User: The target is an HTH HARE-type domain-containing protein from Amniota: MKEMKQRRKKERTWAEAARLVLENYSDAPMTPKQILQVIEAEGLKEMRNGTSPLACLNAMLHSNSRGGDGLFYKLPGRISLFTLK

The starting antibody Fv is: VH: QVQLQQPGAELVKPGASVKLSCKASGYDFLTDFMNWVKQRPGQGLEWIGNIFPYLVQSNYNEKFKRKATLTVDTSSSTAYMQLSSLTSDDSAVYYCVRKEGPFGLFDYWGQGTLVTVSA VL: DIVMTQAAPSVSVTPGESVSISCRSSKSIVEIFGVYRIYWFLQRPGQSPQLLIYRVDKRASGVPDRFSGSGSGTAFTLRISRVEAEDVGVYYCLQSERGRSTFGAGTKLELK

Folding the sequences together gives this model.
Amino acid sequence: MKEMKQRRKKERTWAEAARLVLENYSDAPMTPKQILQVIEAEGLKEMRNGTSPLACLNAMLHSNSRGGDGLFYKLPGRISLFTLK
Amino acid sequence: QVQLQQPGAELVKPGASVKLSCKASGYDFLTDFMNWVKQRPGQGLEWIGNIFPYLVQSNYNEKFKRKATLTVDTSSSTAYMQLSSLTSDDSAVYYCVRKEGPFGLFDYWGQGTLVTVSA
Amino acid sequence: DIVMTQAAPSVSVTPGESVSISCRSSKSIVEIFGVYRIYWFLQRPGQSPQLLIYRVDKRASGVPDRFSGSGSGTAFTLRISRVEAEDVGVYYCLQSERGRSTFGAGTKLELK
């Protein structure tokens, strides 16, 4: 009972899930679509009805890659590729 | 829908080089790894290396590091492998293989190119 | 590079029976989030290899549930139940850690 209730209240953020993917996987930078594929396959974050997971992840990655204090680095260029700083 | 098209055969002389092609369609060529695999007649599969087309970043099996060179032409969605200083040991079928996403679903294979090295 | 060993070069099985094919790595395979990057392929005579299993135990799209994978650390197994004539061919394991891949030597499945 307590474990099930705590699981429902506990939810990993998009930033935490993306960090786990980039920290532990791949020799190359990843697109938001590729990162989401890992998040879904590994169950790293619950997906909510009525929202686009890709849109949420993409918005988080872009917002969290601006300035010097962001967790992520967005590579320059036409294709959106991300690494950890 | 995803297709990897390779020429069926190449006949080459010892000491020469050959450049094998793999034309990709039906997926995002730039952001999935392309892998190359060797199979000698009656033998097993050997991984040669891969390339990430957008960055032109390659990894090689040490056995093939001085034998194979992987390149891409992004405008035509075509991956290439050049094999140098050909010997009879290089006679084999060579496959290109897409690795889908970061997990690498090696899910689509070309039909293979048979390279025959003969005097 | 990691060496993948398939100790049996061939196995023979009566149609309708089950068989297991083993693959062992020269070092413990590094997992990400509790999964190992281990694959199994079938190459039927005259064909390109076909992906059967990825991440140790996940079936690829369209692969029947009579194919299953298991294992961890250095030891991995492909199990084929109710073997059919279409299952004849050579089975390869593959590891793909940190962007570098290594195949096992293959195990040929033959019908008795």

Where does it sit?

Expert: Every structure and effect on binding here is a computational prediction, not a measurement. Numbering is sequential along each chain; binder residues carry VH or VL, and unprefixed residues are the target's.

The modelled site has three parts. VH CDR-H1 and CDR-H2 meet a loop patch around Leu75, Ile79 and Leu81. CDR-H3 lies against the helix bearing Gln34, Gln37, Val38 and Ala41, with VL reaching Asn24, Tyr25 and Glu42 nearby. The Asp27 to Thr31 loop runs between these regions.

User: Is VH Asp28Ala + VH Thr31Asn + VH Gly104Asp + VL Arg55Val favourable? VH Asp28 grazes Lys33, and VH Gly104 grazes Tyr25. VH Thr31 contacts Thr31, Ile79 and Gln34, while VL Arg55 forms a salt bridge with Glu42.

Expert: No, it is predicted to be highly unfavourable. No reliable pose emerges. Valine cannot keep the salt bridge, which may matter, but the mutations cannot be judged separately.

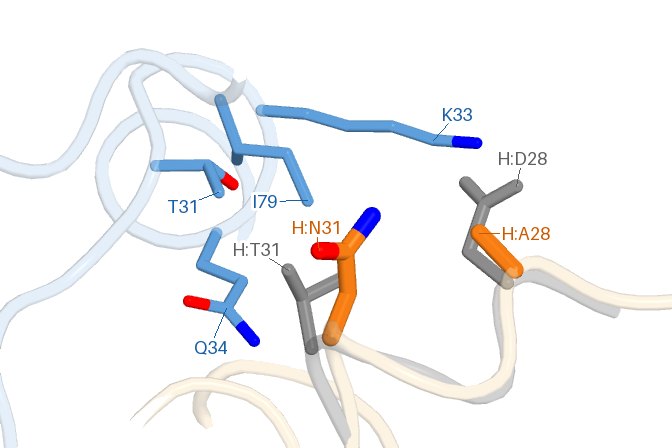
VH Thr31Asn and VH Asp28Ala, overlaid on the earlier pose near Thr31, Lys33, Gln34 and Ile79, with old side chains gray, new ones orange and target residues blue. Dashes in these pictures mark polar contacts in a single prediction; the discussion ignores those that don't recur across predictions.

User: Would VH Asp28Leu + VH Phe52Val strengthen the grip? VH Asp28 skims Lys33, and VH Phe52, in CDR-H2, rests on Ala28 and Leu81.

Expert: No, the predicted grip weakens greatly. The mutant has no dependable placement. Valine may be too short to span the ring's nonpolar partners, though losing the aspartate could also contribute.

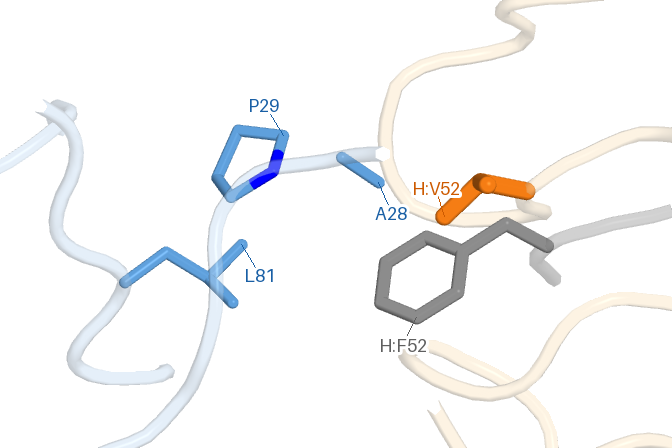
VH Phe52Val with Ala28, Pro29 and Leu81.

User: Assess whether VH Lys99Phe damages binding. This CDR-H3 lysine has no consistent target contact.

Expert: It doesn't; predicted binding is stable. The phenylalanine only brushes Asp27, apparently adding little. The starting design remains the current lead.

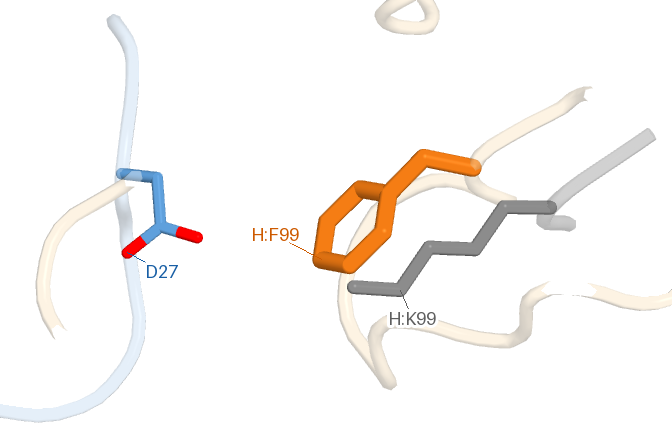
VH Lys99Phe beside Asp27.

User: Would VH Phe33Leu + VL Arg37Ile bind more weakly or more strongly? The old residues lie against Ala28 and Tyr25, respectively.

Expert: More weakly, the prediction says. Its pose is uncertain. Both replacements shorten the reach and remove a flat group, so either could loosen the packing.

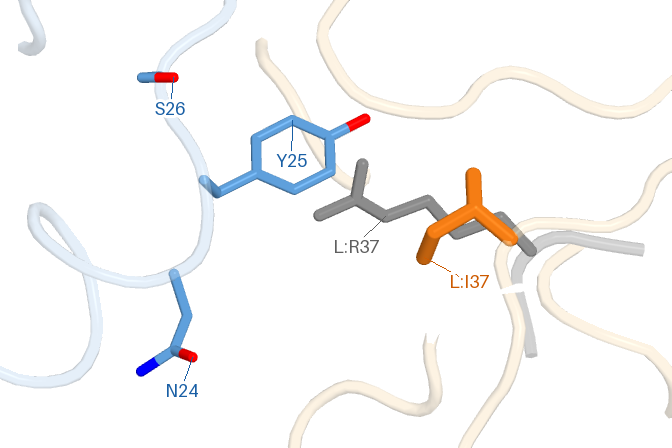
VL Arg37Ile with Asn24, Tyr25 and Ser26.

User: Is VH Tyr54Asn + VH Gly104Pro a favourable change? VH Tyr54 covers Ile79 and Leu81 and hydrogen-bonds to the Arg78 backbone; VH Gly104 just reaches Tyr25.

Expert: No, it is computed to be very unfavourable. No convincing complex forms. Asparagine offers little cover for a hydrophobic patch, and proline could distort CDR-H3.

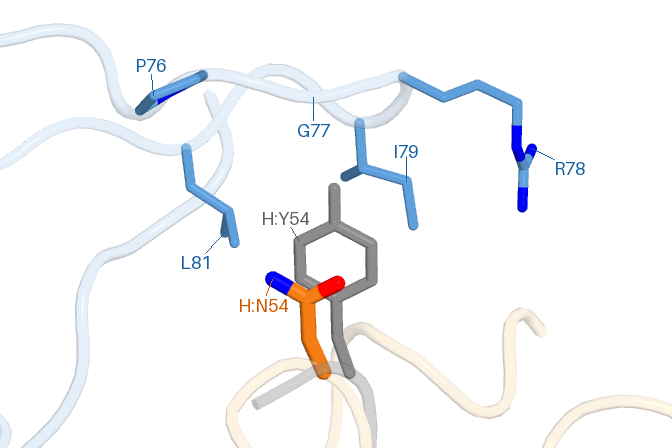
VH Tyr54Asn, overlaid on the earlier pose near Arg78, Ile79 and Leu81.

User: Would VH Thr31Asp + VH Phe52Glu + VH Tyr54His + VH Glu100Ile tighten the hold? The first three positions all touch Ile79 or Leu81, while VH Glu100 grazes Gln37.

Expert: No, the modelled hold is far weaker. There is no trustworthy pose to inspect. Crowding charged and polar groups against a greasy surface is a plausible cause.

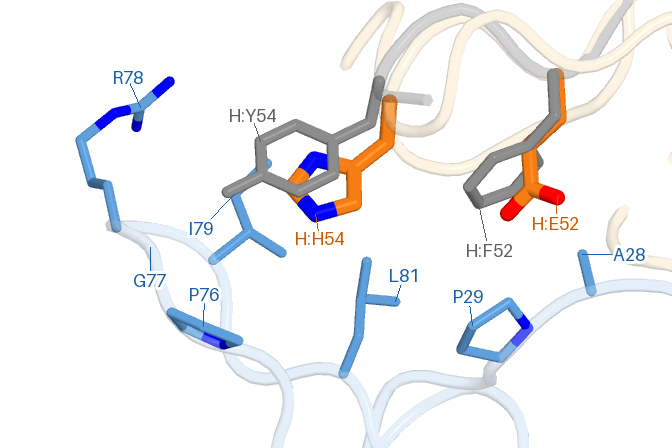
VH Tyr54His and VH Phe52Glu, overlaid on the earlier pose near Ala28, Pro29, Ile79 and Leu81.

User: Does VH Gly101Ser damage binding? This CDR-H3 glycine makes only glancing contact with Gln37.

Expert: It doesn't; predicted binding improves, and this becomes the current lead. Serine lightly touches Met30 and Gln34, while VH Thr31 loses its backbone hydrogen bond to Gln34. Those contacts hardly explain the gain; replacing flexible glycine may steady the loop.

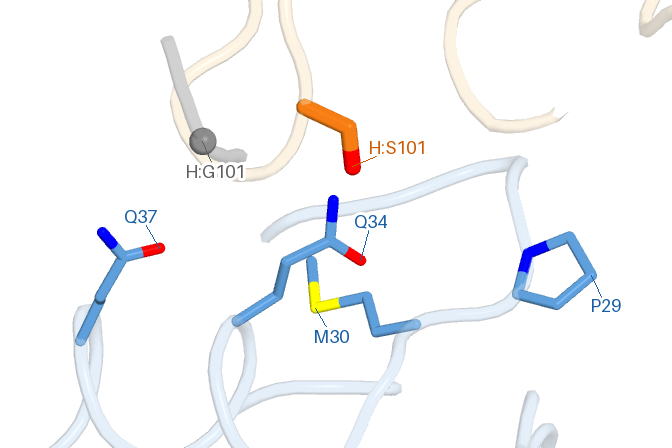
VH Gly101Ser with Pro29, Met30, Gln34 and Gln37.

User: Would VH Leu55Met + VH Ser101Gly + VH Phe103Trp + VL Gly99Ser be weaker or stronger than the current lead? VH Leu55 touches Pro29 and Leu75, and VH Ser101 skims Met30 and Gln34. VH Phe103 sits against Tyr25, Gln37, Val38 and Ala41; the VL Gly99 backbone bonds to Asp27.

Expert: Weaker, by the prediction. Methionine loses Leu75, glycine loses Met30 and tryptophan loses Tyr25. Asp27 gains a hydrogen bond from VL Ser99 and a salt bridge from VL Arg37, apparently without compensating. Undoing the helpful VH serine probably contributes.

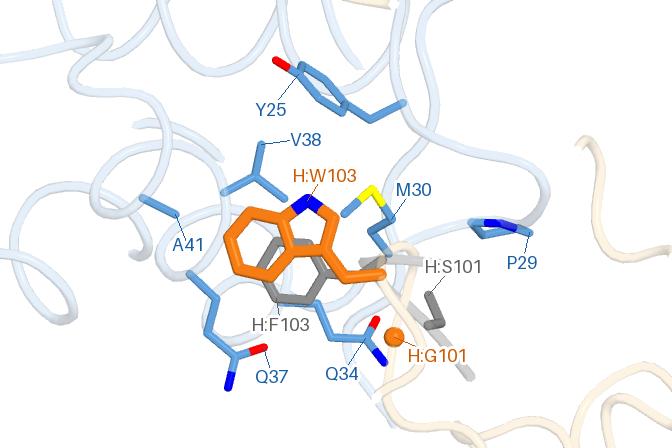
VH Phe103Trp and VH Ser101Gly with Tyr25, Met30, Gln34, Gln37, Val38 and Ala41.

User: Is VH Gly104Leu favourable? In the current lead, this glycine has no lasting target contact.

Expert: It is predicted to be neutral and is not kept. Leucine settles against Asp27, while VH Phe52 loses contact with Pro29. There seems to be room here, but a hydrocarbon offers a carboxylate little.

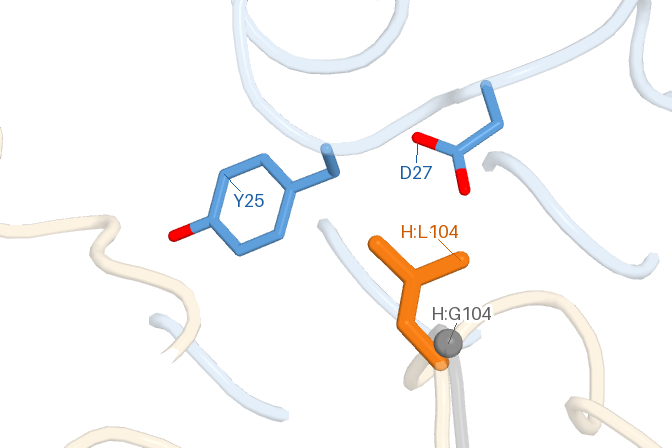
VH Gly104Leu with Tyr25 and Asp27.

User: Would VH Pro102Ser + VH Phe103Tyr strengthen the grip? The proline nestles against Met30, Gln34, Gln37 and Val38, and the phenylalanine against Tyr25, Gln37, Val38 and Ala41.

Expert: No, the computed grip weakens. Serine hydrogen-bonds to Gln37 and the Gln34 backbone, tyrosine bonds to the Gln37 backbone, and VH Thr31 regains its Gln34 bond. Yet the pair's packing shrinks to Ala41. Hydrogen bonds must compete with water and probably cannot repay that loss.

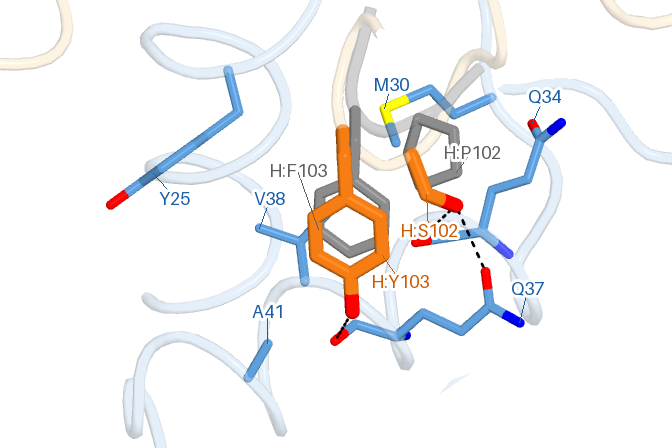
VH Pro102Ser and VH Phe103Tyr with Tyr25, Met30, Gln34, Gln37, Val38 and Ala41.

User: Assess whether VH Pro102Tyr + VL Val35Leu harms binding. The proline lies along the Gln34 helix, and the CDR-L1 valine touches Tyr25.

Expert: It does; predicted binding suffers badly. The mutant finds no settled pose. Tyrosine may be too bulky for proline's place, although the leucine also adds volume.

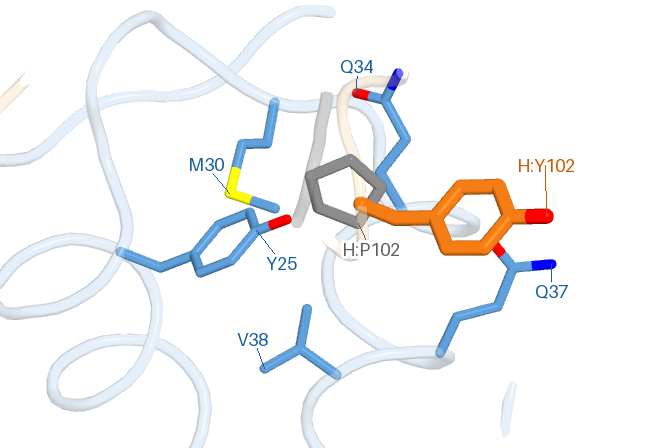
VH Pro102Tyr with Tyr25, Met30, Gln34, Gln37 and Val38.

User: Would VH Phe103Ser bind more weakly or more strongly? The ring spans Tyr25, Gln37, Val38 and Ala41.

Expert: More weakly, according to the model. Serine keeps no regular contact, and neighbouring VH Pro102 loses Met30. This lone mutation suggests the ring both fills the space between the helices and helps seat CDR-H3.

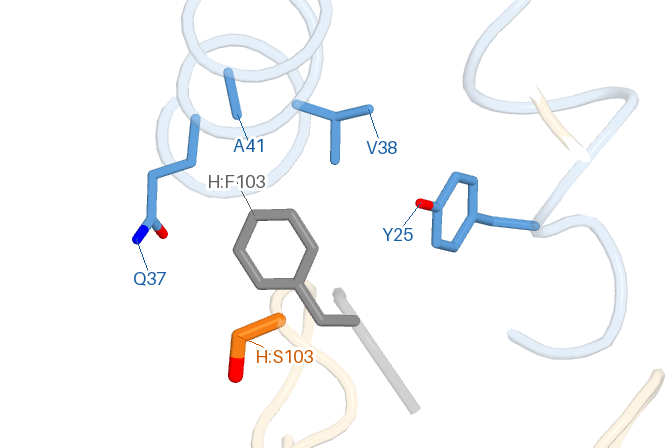
VH Phe103Ser with Tyr25, Gln37, Val38 and Ala41.

User: Is VH Phe52Pro + VL Phe33Trp favourable? VH Phe52 now lies on Ala28 and Pro29, and VL Phe33 on Leu20, Asn24, Glu42 and Leu44.

Expert: No, the prediction is strongly unfavourable. No credible pose results. Proline removes a ring and may bend CDR-H2, while tryptophan may overfill the VL contact.

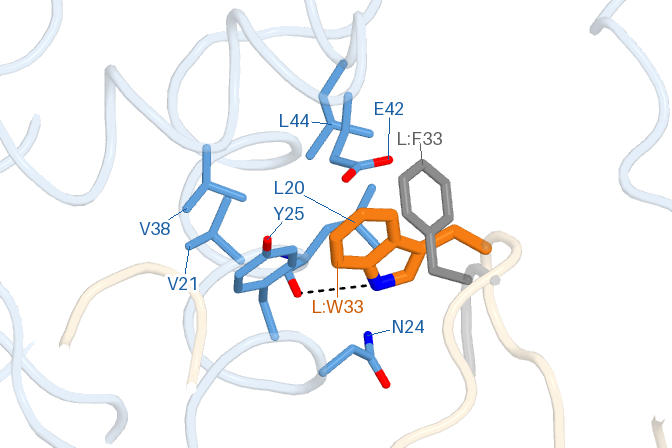
VL Phe33Trp with Leu20, Asn24, Tyr25, Glu42 and Leu44.

User: Would VH Tyr54Met + VH Phe103Leu + VL Ile32His + VL Val35Thr improve the grip? VH Tyr54 covers Ile79 and Leu81, now bonding to the Pro76 backbone. VH Phe103 spans Tyr25 and the Gln37 helix, VL Ile32 touches Asn24, and VL Val35 touches Tyr25.

Expert: No, the expected grip is weaker. Methionine keeps the packing but loses the bond, leucine merely grazes Tyr25, and threonine loses contact. Histidine adds a hydrogen bond to Asn24 and VL Arg37 pairs with Asp27, but these seem insufficient to offset the losses.

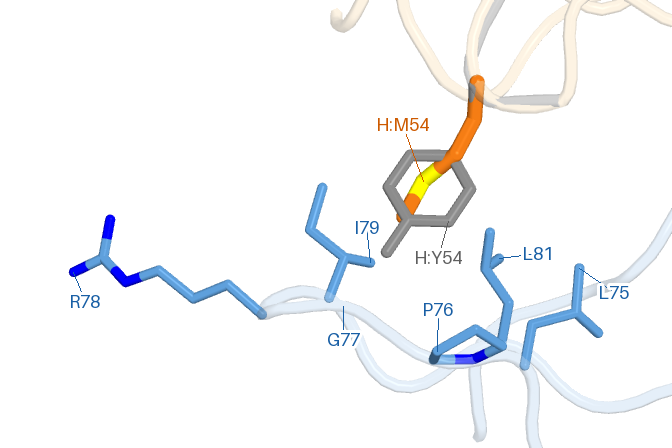
VH Tyr54Met with Pro76, Ile79 and Leu81.

User: Does VH Thr31Val + VH Leu55Asp + VH Ser58Thr + VH Ser101Gln damage binding? VH Thr31 touches Ile79, VH Leu55 touches Pro29 and Leu75, VH Ser58 has no steady partner, and VH Ser101 skims Met30 and Gln34.

Expert: It doesn't; modelled binding improves, and all four enter the current lead. Valine packs against Leu81 and bonds to Gln34 through its backbone. Glutamine reaches the Pro29 backbone with a hydrogen bond and lies along Met30. Aspartate only brushes Leu75, and threonine makes no steady contact. Valine's nonpolar surface and glutamine's reach are plausible contributors, but neither is isolated.

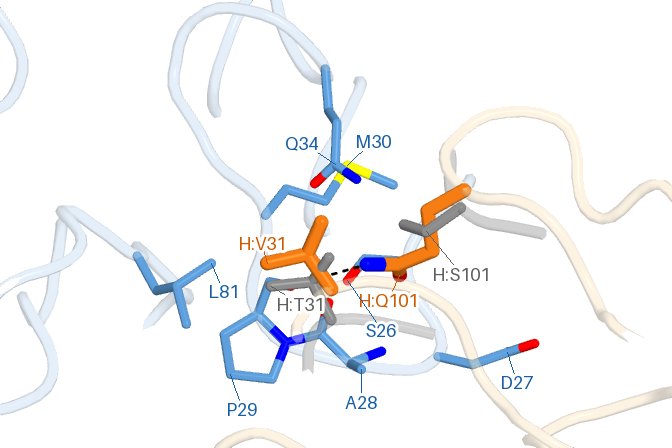
VH Ser101Gln and VH Thr31Val with Pro29, Met30, Gln34 and Leu81.

User: Would VH Tyr54Asp be weaker or stronger? The tyrosine now covers Leu75, Ile79 and Leu81 and bonds to the Pro76 backbone.

Expert: Much weaker, in the prediction. Aspartate retains only Leu81; VH Val31 also loses its Gln34 bond, and VH Gln101 its Met30 packing. A short, charged side chain suits this hydrophobic patch poorly, and the wider losses suggest the tyrosine anchors neighbouring loops.

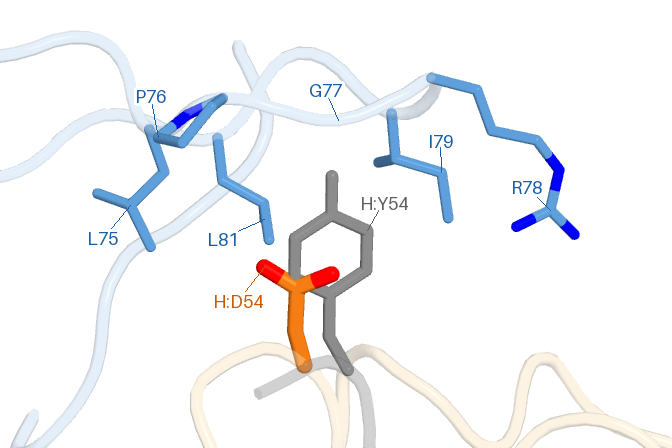
VH Tyr54Asp with Leu75, Pro76, Ile79 and Leu81.

User: Is VH Asp32Glu + VH Pro102Ala favourable? The CDR-H1 aspartate just reaches Gln34, and the proline contacts Met30, Gln34, Gln37 and Val38.

Expert: Yes, it is predicted to be favourable and becomes the current lead. The longer glutamate hydrogen-bonds to Gln34. Alanine keeps only Gln37 and VH Phe103 loses Val38, but VH Val31 gains Thr31 and VH Gln101 gains Ala28. The new bond and slight reseating may outweigh the lost packing; neither mutation can take sole credit.

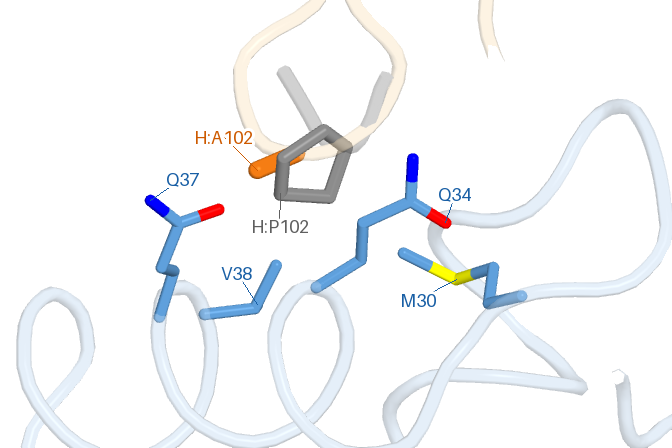
VH Pro102Ala with Met30, Gln34, Gln37 and Val38.

User: Would VH Glu32Thr + VH Phe33Arg strengthen the grip? The glutamate bonds to Gln34, and the phenylalanine rests on Asp27 and Ala28.

Expert: No, the predicted grip weakens. Threonine loses Gln34. Arginine keeps the packing and adds a salt bridge and a hydrogen bond to Asp27 and its backbone, but VL Arg37 loses its own bridge there. Other contacts shift both ways. The mutant seems to swap one ion pair for another while giving up the Gln34 bond.

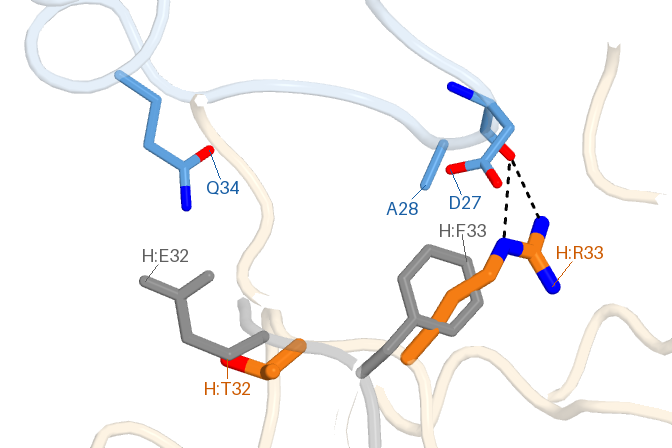
VH Phe33Arg and VH Glu32Thr with Asp27, Ala28 and Gln34.

User: Which design comes out best, and what does this target want?

Expert: The best carries VH Thr31Val + VH Asp32Glu + VH Leu55Asp + VH Ser58Thr + VH Gly101Gln + VH Pro102Ala. It is predicted to bind far better than the start, with moderate confidence in its interface: VH: QVQLQQPGAELVKPGASVKLSCKASGYDFLVEFMNWVKQRPGQGLEWIGNIFPYDVQTNYNEKFKRKATLTVDTSSSTAYMQLSSLTSDDSAVYYCVRKEQAFGLFDYWGQGTLVTVSA VL: DIVMTQAAPSVSVTPGESVSISCRSSKSIVEIFGVYRIYWFLQRPGQSPQLLIYRVDKRASGVPDRFSGSGSGTAFTLRISRVEAEDVGVYYCLQSERGRSTFGAGTKLELK

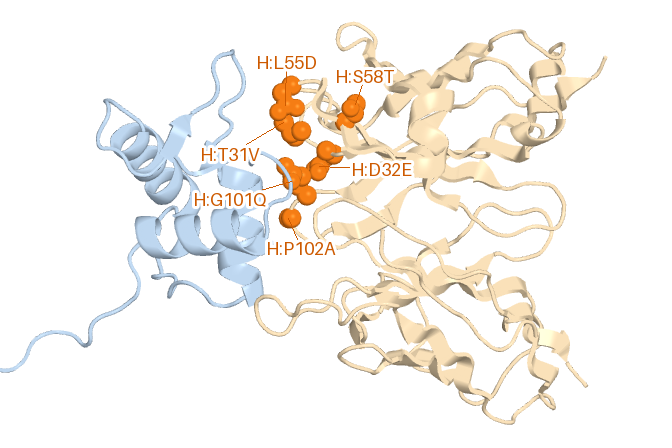
The final complex, with the target pale blue, the binder pale orange and side chains that differ from the start as orange spheres.

The predictions favour nonpolar cover for Leu75, Ile79 and Leu81, provided by VH Leu30, VH Val31 and especially VH Tyr54, which also bonds to the target backbone. They favour phenylalanine at VH 103, against Gln37 and Ala41. The phenylalanines at VH 33 and VH 52, on Ala28, and at VL 33, near Leu20 and Tyr25, also look worth keeping, though they are only ever replaced alongside other mutations.

Polar side chains appear to need reach: VH Glu32 to Gln34, and VH Gln101 to the Pro29 backbone. In the best design, VH Lys99 and VL Arg37 pair with Asp27, and VL Arg55 with Glu42, although the lysine is replaceable in the starting design. Alanine fits at VH 102.

The predictions argue against a short acid at VH 54 or a small polar residue at VH 103 and, less certainly, against bulk at VH 102 or proline substitutions at VH 52 and VH 104. Extra bonds to Asp27 or Gln37 do not rescue mutants that give up contacts elsewhere.